The starting design was a 65-residue minibinder directed at the xanthine dehydrogenase accessory factor of Gemmatimonadota.

Target sequence: MNEDLAVFTAAEQAAREGRQTVLATIVRCKGSTPRGMGSKMLVDPERGLTGTVGGGCGEAEVIEAAAEVIRTGEPRLLRINLTEDLFSWSPAVCGGVFDVFLERV

Starting binder: NIRVEIKAEKIREDGNNYLNLVATVFEDGNKVVEYVATLVLLDGQEDMGEILARRFKESIEEILQ

Here is the predicted structure of the unmutated complex.
């Protein structure tokens, strides 16, 4: 199954049910990151996460920023620096930097 | 001297609307980095393309200083 399709389907369903959600997209990667460019995650405050942008690394920061985006409606670019996260759960190394664009959908 | 150029393309596929964004960053006239995104435009959001492209560019400019 196309991973993007699952994320887009979840976003459409939430919109149909009157919920606002946030689509997070990796738009730039530098260094060793668990996921590559174009990876997507949907943050649904009521249903949780669909997809992933960090394989566990940095996702709490994305979720926190998504709450702000839902409140304001303002798209936001978030820079996640994994080089300082000593308790990362990714076995593939969470040592890189990635930029994530958040849009309310 | 940093300059950001953005290209935006709306794509309709399988009844869904998408926005392809490419932001190219130049330093003193040389391409140094590229930002790439495919964003979704849900039903009722078809007119958000220009807003999202502008915010994408502005956000990159803010990160770069």
């Amino acid at each position: 199954m196309n991973e993007d399709l699952a994320v887009f389907t979840a976003a459409e369903q939430a919109a149909r049910e009157g919920r606002q959600t946030v689509l997070a997209t990796i738009v730039r990667c530098k260094g060793s990151t668990p996921r590559g460019m174009g990876s997507k995650m949907l943050v649904d405050p009521e249903r949780g996460l669909t997809g992933t942008v960090g394989g566990g690394c940095g996702e709490a920061e994305v979720i926190e920023a998504a709450a702000e985006v839902i409140r304001t409606g303002e798209p936001r670019l978030l820079r996640i620096n994994l080089t300082e996260d000593l308790f990362s759960w990714s076995p593939a190394v969470c040592g890189g930097v990635f930029d994530v664009f958040l849009e309310r959908v | 001297n940093i300059r950001v150029e953005i290209k935006a393309e709306k794509i309709r596929e399988d009844g869904n609307n998408y926005l392809n964004l490419v932001a190219t960053v130049f330093e003193d006239g040389n391409k140094v980095v590229e930002y790439v995104a495919t964003l979704v435009l849900l039903d009722g959001q078809e007119d958000m393309g220009e807003i999202l492209a502008r915010r994408f560019k502005e956000s990159i400019e803010e990160i770069l200083q």

The binder's third strand lay along a target strand, with a backbone hydrogen bond joining its Val36 to the target's Val27. Its helix covered the target's Pro75, Leu77 and Phe101, while its Tyr18 and Val40 met Phe8 on a target helix. All structures and binding effects described here came from computation rather than experiment. Each candidate was built on, and compared with, the best design so far, called the template.

V33D was predicted to be helpful and entered the template. Valine had simply rested against the target's Arg28, whereas aspartate kept that contact and added a salt bridge. The charge pairing apparently outweighed some lost packing on the target's Val27 and Leu23.

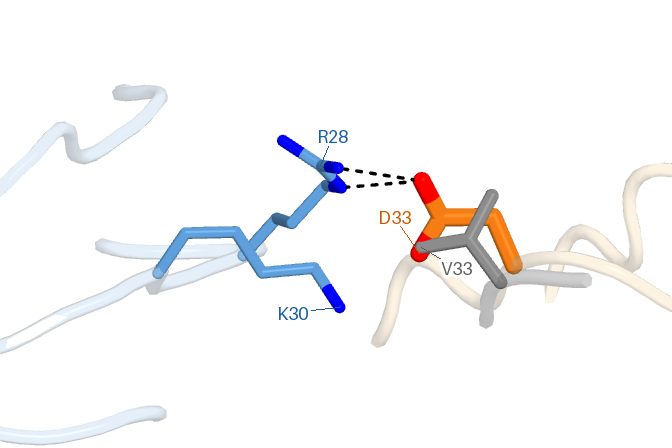
V33D beside target Arg28 and Lys30, with the old side chain in gray, the new one in orange and target residues in blue. Dashes in these pictures mark polar contacts in a single prediction; the text follows the consensus of the predictions, so the two can differ.

V36P/F56V ranked far worse, and the binder could not be placed reliably on the target. Proline lacks an amide hydrogen and may have disrupted the backbone pairing with target Val27, while valine could hardly fill the space of Phe56 against target Val27 and Phe101. Either change could have been responsible.

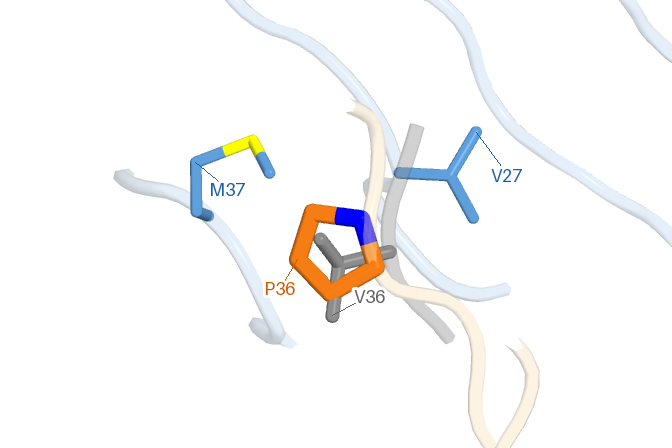
V36P, laid onto the earlier design's pose, with target Val27 and Met37.

D33K/I60V was a far poorer predicted binder, with no dependable binding geometry. Lysine put a positive charge where Asp33 had paired with the target's Arg28, making repulsion a plausible cause, although the side chain touching target Leu77 was shortened at the same time.

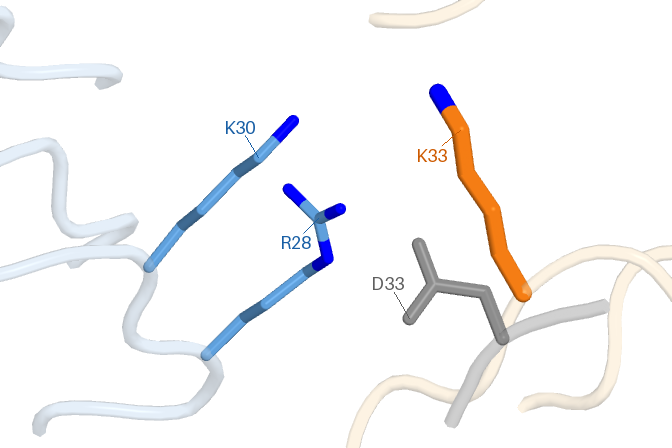
D33K with target Arg28 and Lys30.

N16F/L52K ranked better, and both changes were kept. Asn16 had only grazed the target's Glu12, but phenylalanine spread across Leu5, Phe8 and Glu12 of that helix. Leu52, once in marginal contact with target Pro75 and Glu103, gave way to a lysine that formed a salt bridge with Glu103. The added burial, the charge pair or both may have helped.

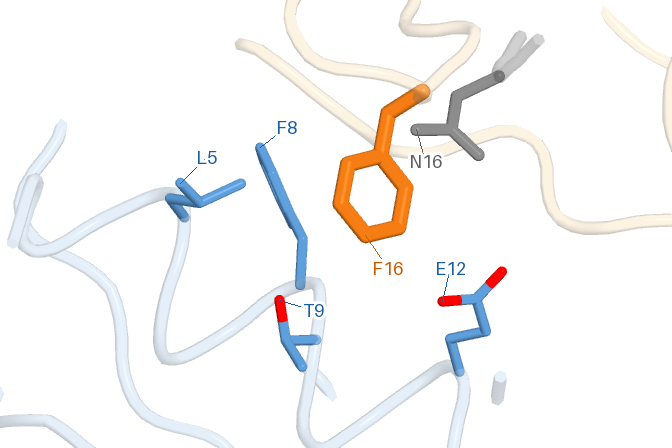
N16F with target Leu5, Phe8, Thr9 and Glu12.

A37D/L39F was predicted to be harmful. In place of an alanine that scarcely reached the target, Asp37 hydrogen-bonded to target Thr25 and paired with Lys40, but also approached the negative Glu103. Phe39 touched target Leu23 and Val105 while giving up leucine's contact with Phe101. Repulsion or the shifted packing may have cost more than the new bonds supplied.

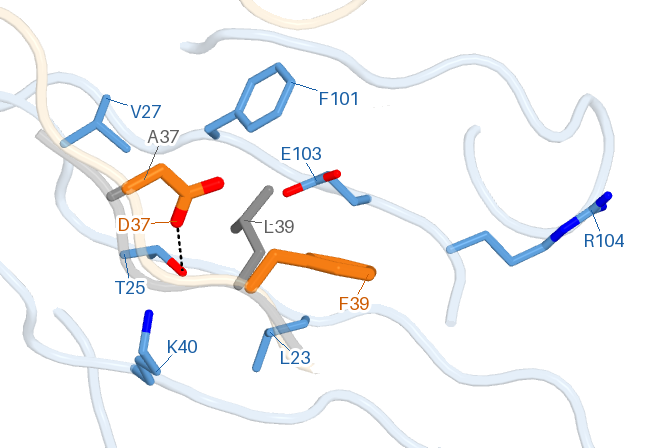
A37D/L39F with target Leu23, Thr25, Val27, Lys40, Phe101 and Glu103.

I63H was predicted to be harmless but no improvement, so the template stood. Histidine lay against the target's Leu77 and Arg79 just as isoleucine had, suggesting that this site did not require a purely aliphatic residue.

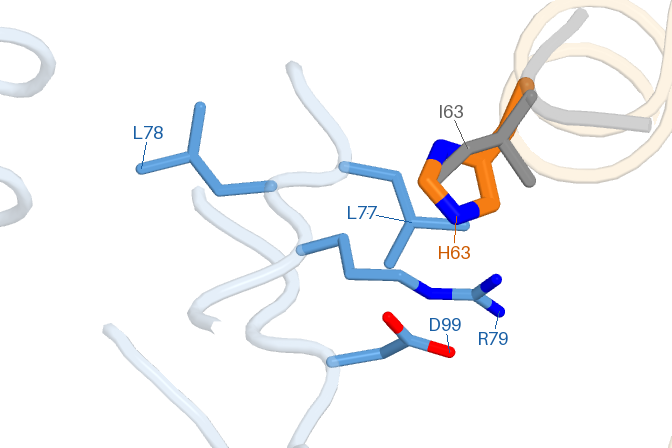
I63H with target Leu77, Leu78, Arg79 and Asp99.

F16M left the ranking about the same and was not adopted. Methionine lost the ring's contact with target Leu5 but still covered Phe8 and Glu12, so a flexible hydrophobic chain seemed an adequate substitute.

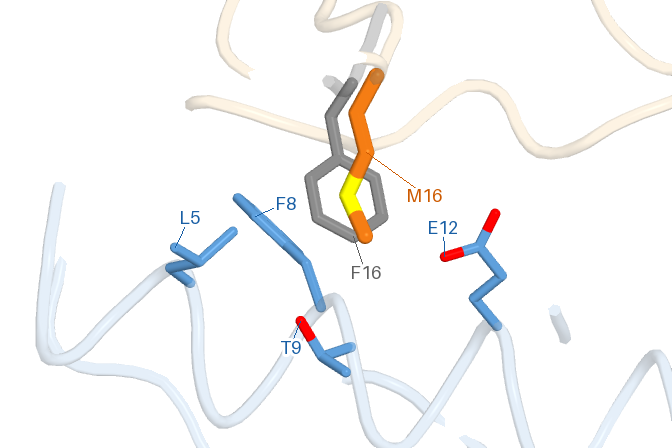
F16M with target Leu5, Phe8, Thr9 and Glu12.

V40P/I63H was expected to be a stronger binder and became the template. Proline retained valine's contact with the target's Phe8 and also reached Leu23, while His63 preserved the contacts of isoleucine. Elsewhere, binder Leu42 gained target Ala11, and binder Tyr35 lost its hold on target Val27 and Arg79. Since I63H alone had been neutral, the benefit probably came from proline or from the combination.

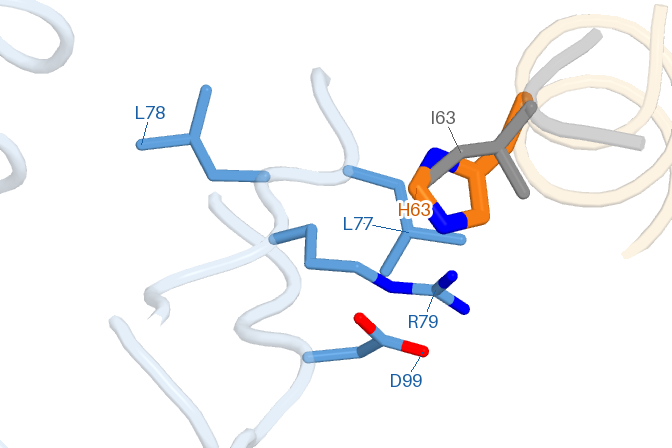
I63H, one of the paired changes, with target Leu77, Leu78, Arg79 and Asp99.

With E13D/Y35E, the design ranked far worse. Binder position 13 had little to do with the target before or after. Tyr35, however, had lain against target Arg28, Leu77 and Asp99 and hydrogen-bonded to the aspartate. Glutamate gained a salt bridge to target Arg79, but lost Leu77 and set its charge beside Asp99, making it the likelier cause.

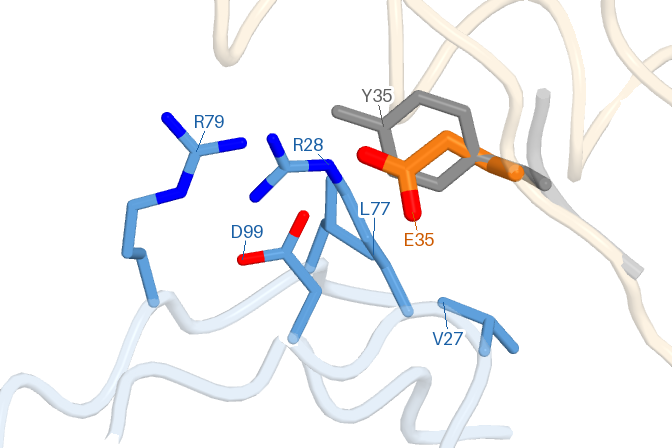
Y35E with target Val27, Arg28, Leu77, Arg79 and Asp99.

F16W/V36A was predicted to be neutral and was set aside. Tryptophan exchanged target Leu5 for Thr9 while still covering Phe8 and Glu12. Alanine lost valine's contact with target Met37 but kept the bond to Val27, suggesting that the backbone mattered more than the side chain at position 36.

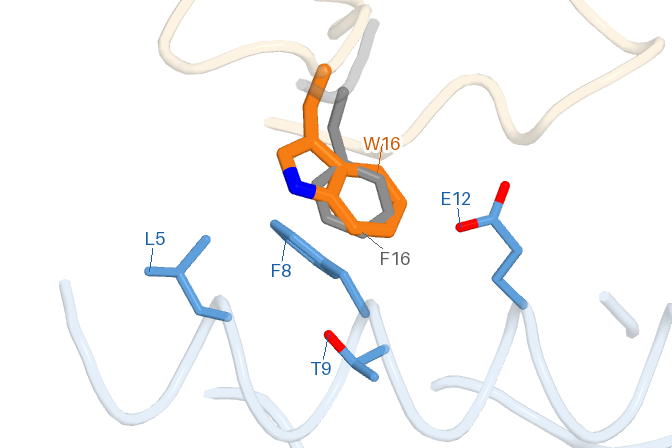
F16W with target Leu5, Phe8, Thr9 and Glu12.

D43M/F56L was expected to be a weaker binder. Met43 removed a negative charge near the target's Glu12 and made a backbone hydrogen bond to it. Yet Leu56 touched only target Phe101, where phenylalanine had also spanned Val27, and binder Arg55 lost its bonds to target Gly73 and Glu74. A less well seated helix may have outweighed any relief in the loop.

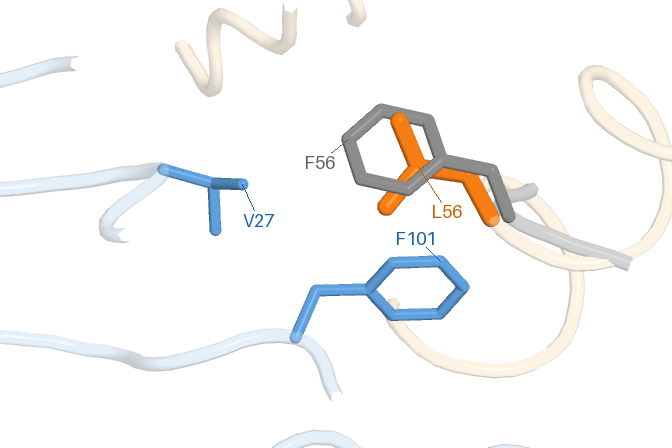
F56L with target Val27 and Phe101.

Y18K/I60V gave a better predicted binder and was carried forward. Lysine lay on the target's Phe8 as tyrosine had, and valine kept isoleucine's contact with target Leu77. Binder Phe16 newly reached target Thr9, but the contacts did not clearly explain the gain.

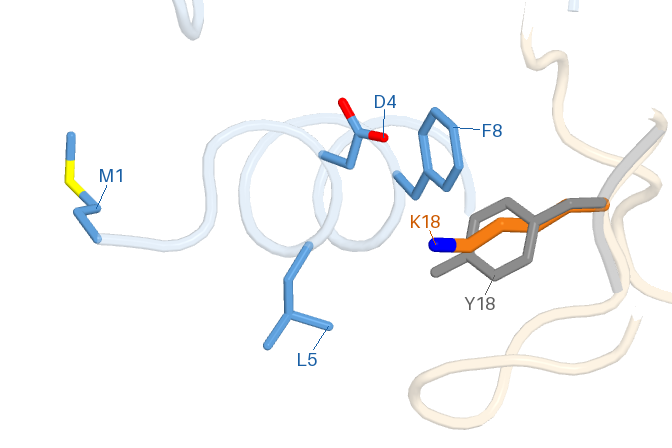
Y18K with target Met1, Asp4, Leu5 and Phe8.

K18M/L42Y ranked worse. Met18 stayed on target Phe8, Tyr42 traded leucine's contact with target Ala11 for Val105, and binder Phe16 slipped off target Thr9. The bulkier ring may have fitted poorly beside the target helix, though the loss of lysine's charge could also have counted.

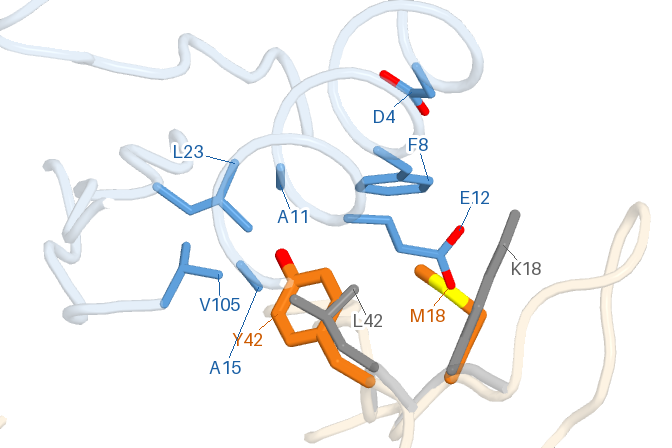
K18M/L42Y with target Asp4, Phe8, Ala11, Glu12, Ala15, Leu23 and Val105.

D33W/S59F was predicted to be very harmful. Tryptophan still touched the target's Arg28 but could not form aspartate's salt bridge. Phe59 added target Pro75 to serine's contact with Phe101, yet its neighbours Arg55 and Val60 let go of target Gly73 and Leu77, respectively. Both the missing charge pair and crowding under the helix were plausible causes.

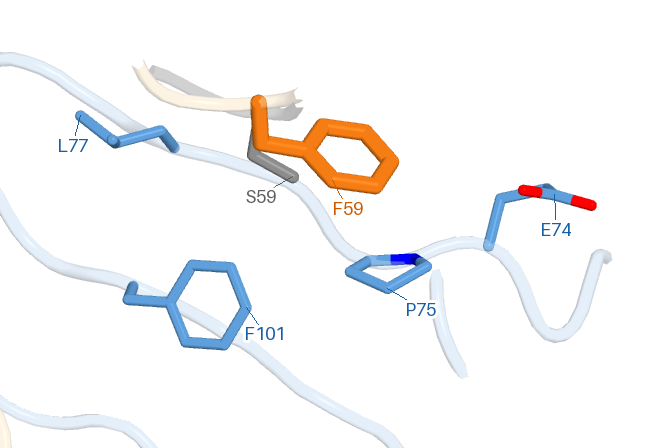
S59F with target Glu74, Pro75, Leu77 and Phe101.

F16W/L39F made a poorer predicted binder. Trp16 covered the same target residues as phenylalanine, while Phe39 kept target Phe101 but lost Glu103. Tryptophan had been tolerated earlier and both candidates carrying L39F had fallen back, which suggested that leucine fitted position 39 better than a rigid ring.

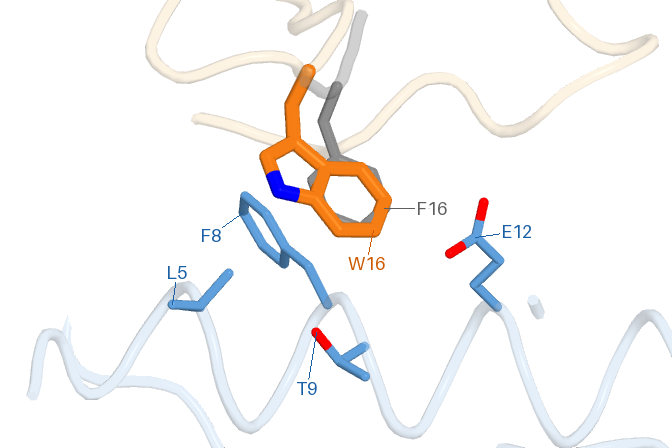
F16W beside target Leu5, Phe8, Thr9 and Glu12.

T38I/P40K was expected to bind more weakly. Ile38 preserved the backbone hydrogen bond to the target's Lys40. The binder's new lysine formed a salt bridge with target Glu12 but lacked proline's contact with Leu23, and binder Phe16 lost Glu12. The exposed charge pair may not have repaid the lost packing, though T38I could have contributed.

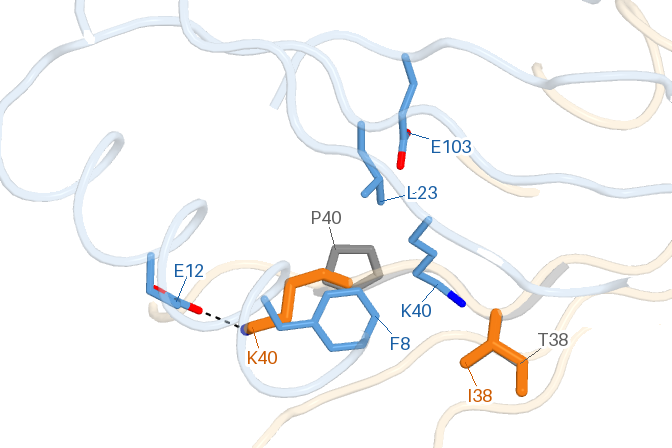
T38I/P40K with target Phe8, Glu12, Leu23, Lys40 and Glu103.

P40V/R55K ranked about level with the template, which was retained. Val40 kept target Phe8 but not Leu23. Lys55 maintained arginine's salt bridge to target Glu74 and its contact with Pro75, without the hydrogen bond to Gly73. Neither that bond nor the proline therefore appeared essential in this setting.

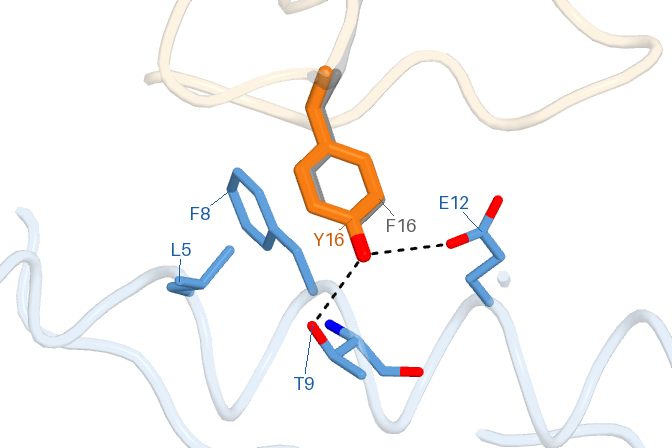
F16Y with target Leu5, Phe8, Thr9 and Glu12.

Correction of order: the candidate that came just before P40V/R55K, on the same template, was F16Y/Y35D, and it ranked far worse. Tyr16 added hydrogen bonds to target Thr9 and Glu12. Asp35 paired with target Arg28 but, like glutamate before it, lost Leu77 and sat close to Asp99. The repeated pattern argued against an acid at binder position 35, even one that found a salt bridge.

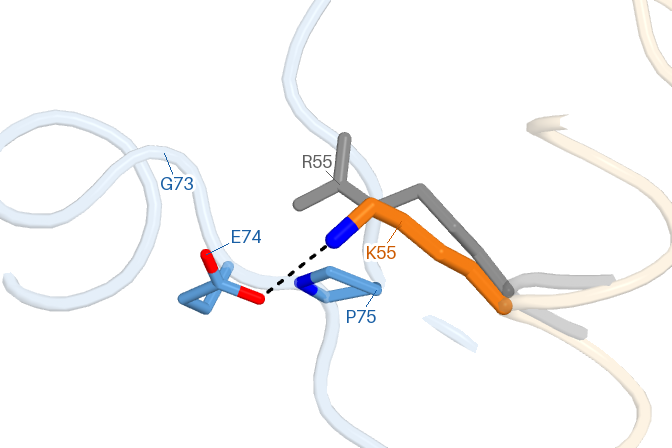
R55K with target Gly73, Glu74 and Pro75.

The best design overall carried N16F/Y18K/V33D/V40P/L52K/I60V/I63H. It ranked far better than the start, and its interface was predicted with confidence.

Final binder: NIRVEIKAEKIREDGFNKLNLVATVFEDGNKVDEYVATLPLLDGQEDMGEIKARRFKESVEEHLQ

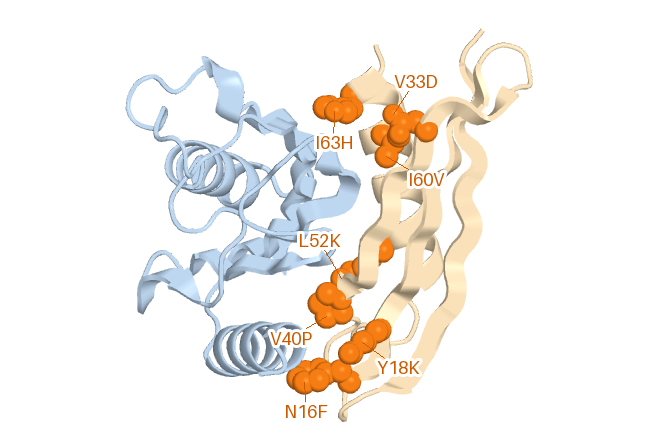
The whole final complex, with the target in pale blue, the binder in pale orange and side chains that differ from the start as orange spheres.

Against this target, the predictions favored a strand paired with target Val27 through the backbone of binder position 36, with complementary charges around it: aspartate at 33 for target Arg28, lysine at 52 for Glu103, and arginine or lysine at 55 for Glu74. Over the target's sheet, the preferred designs kept Tyr35, Leu39, Phe56 and a small residue at 59. Around the target's Phe8, they had a large hydrophobic residue at 16, lysine at 18, and proline or valine at 40, with Leu42 nearby. Mostly on the evidence of paired changes, the predictions disfavored lysine or tryptophan at 33, acids at 35 and 37, proline at 36, lysine at 40, smaller residues at 56, and aromatic rings at 39, 42 and 59.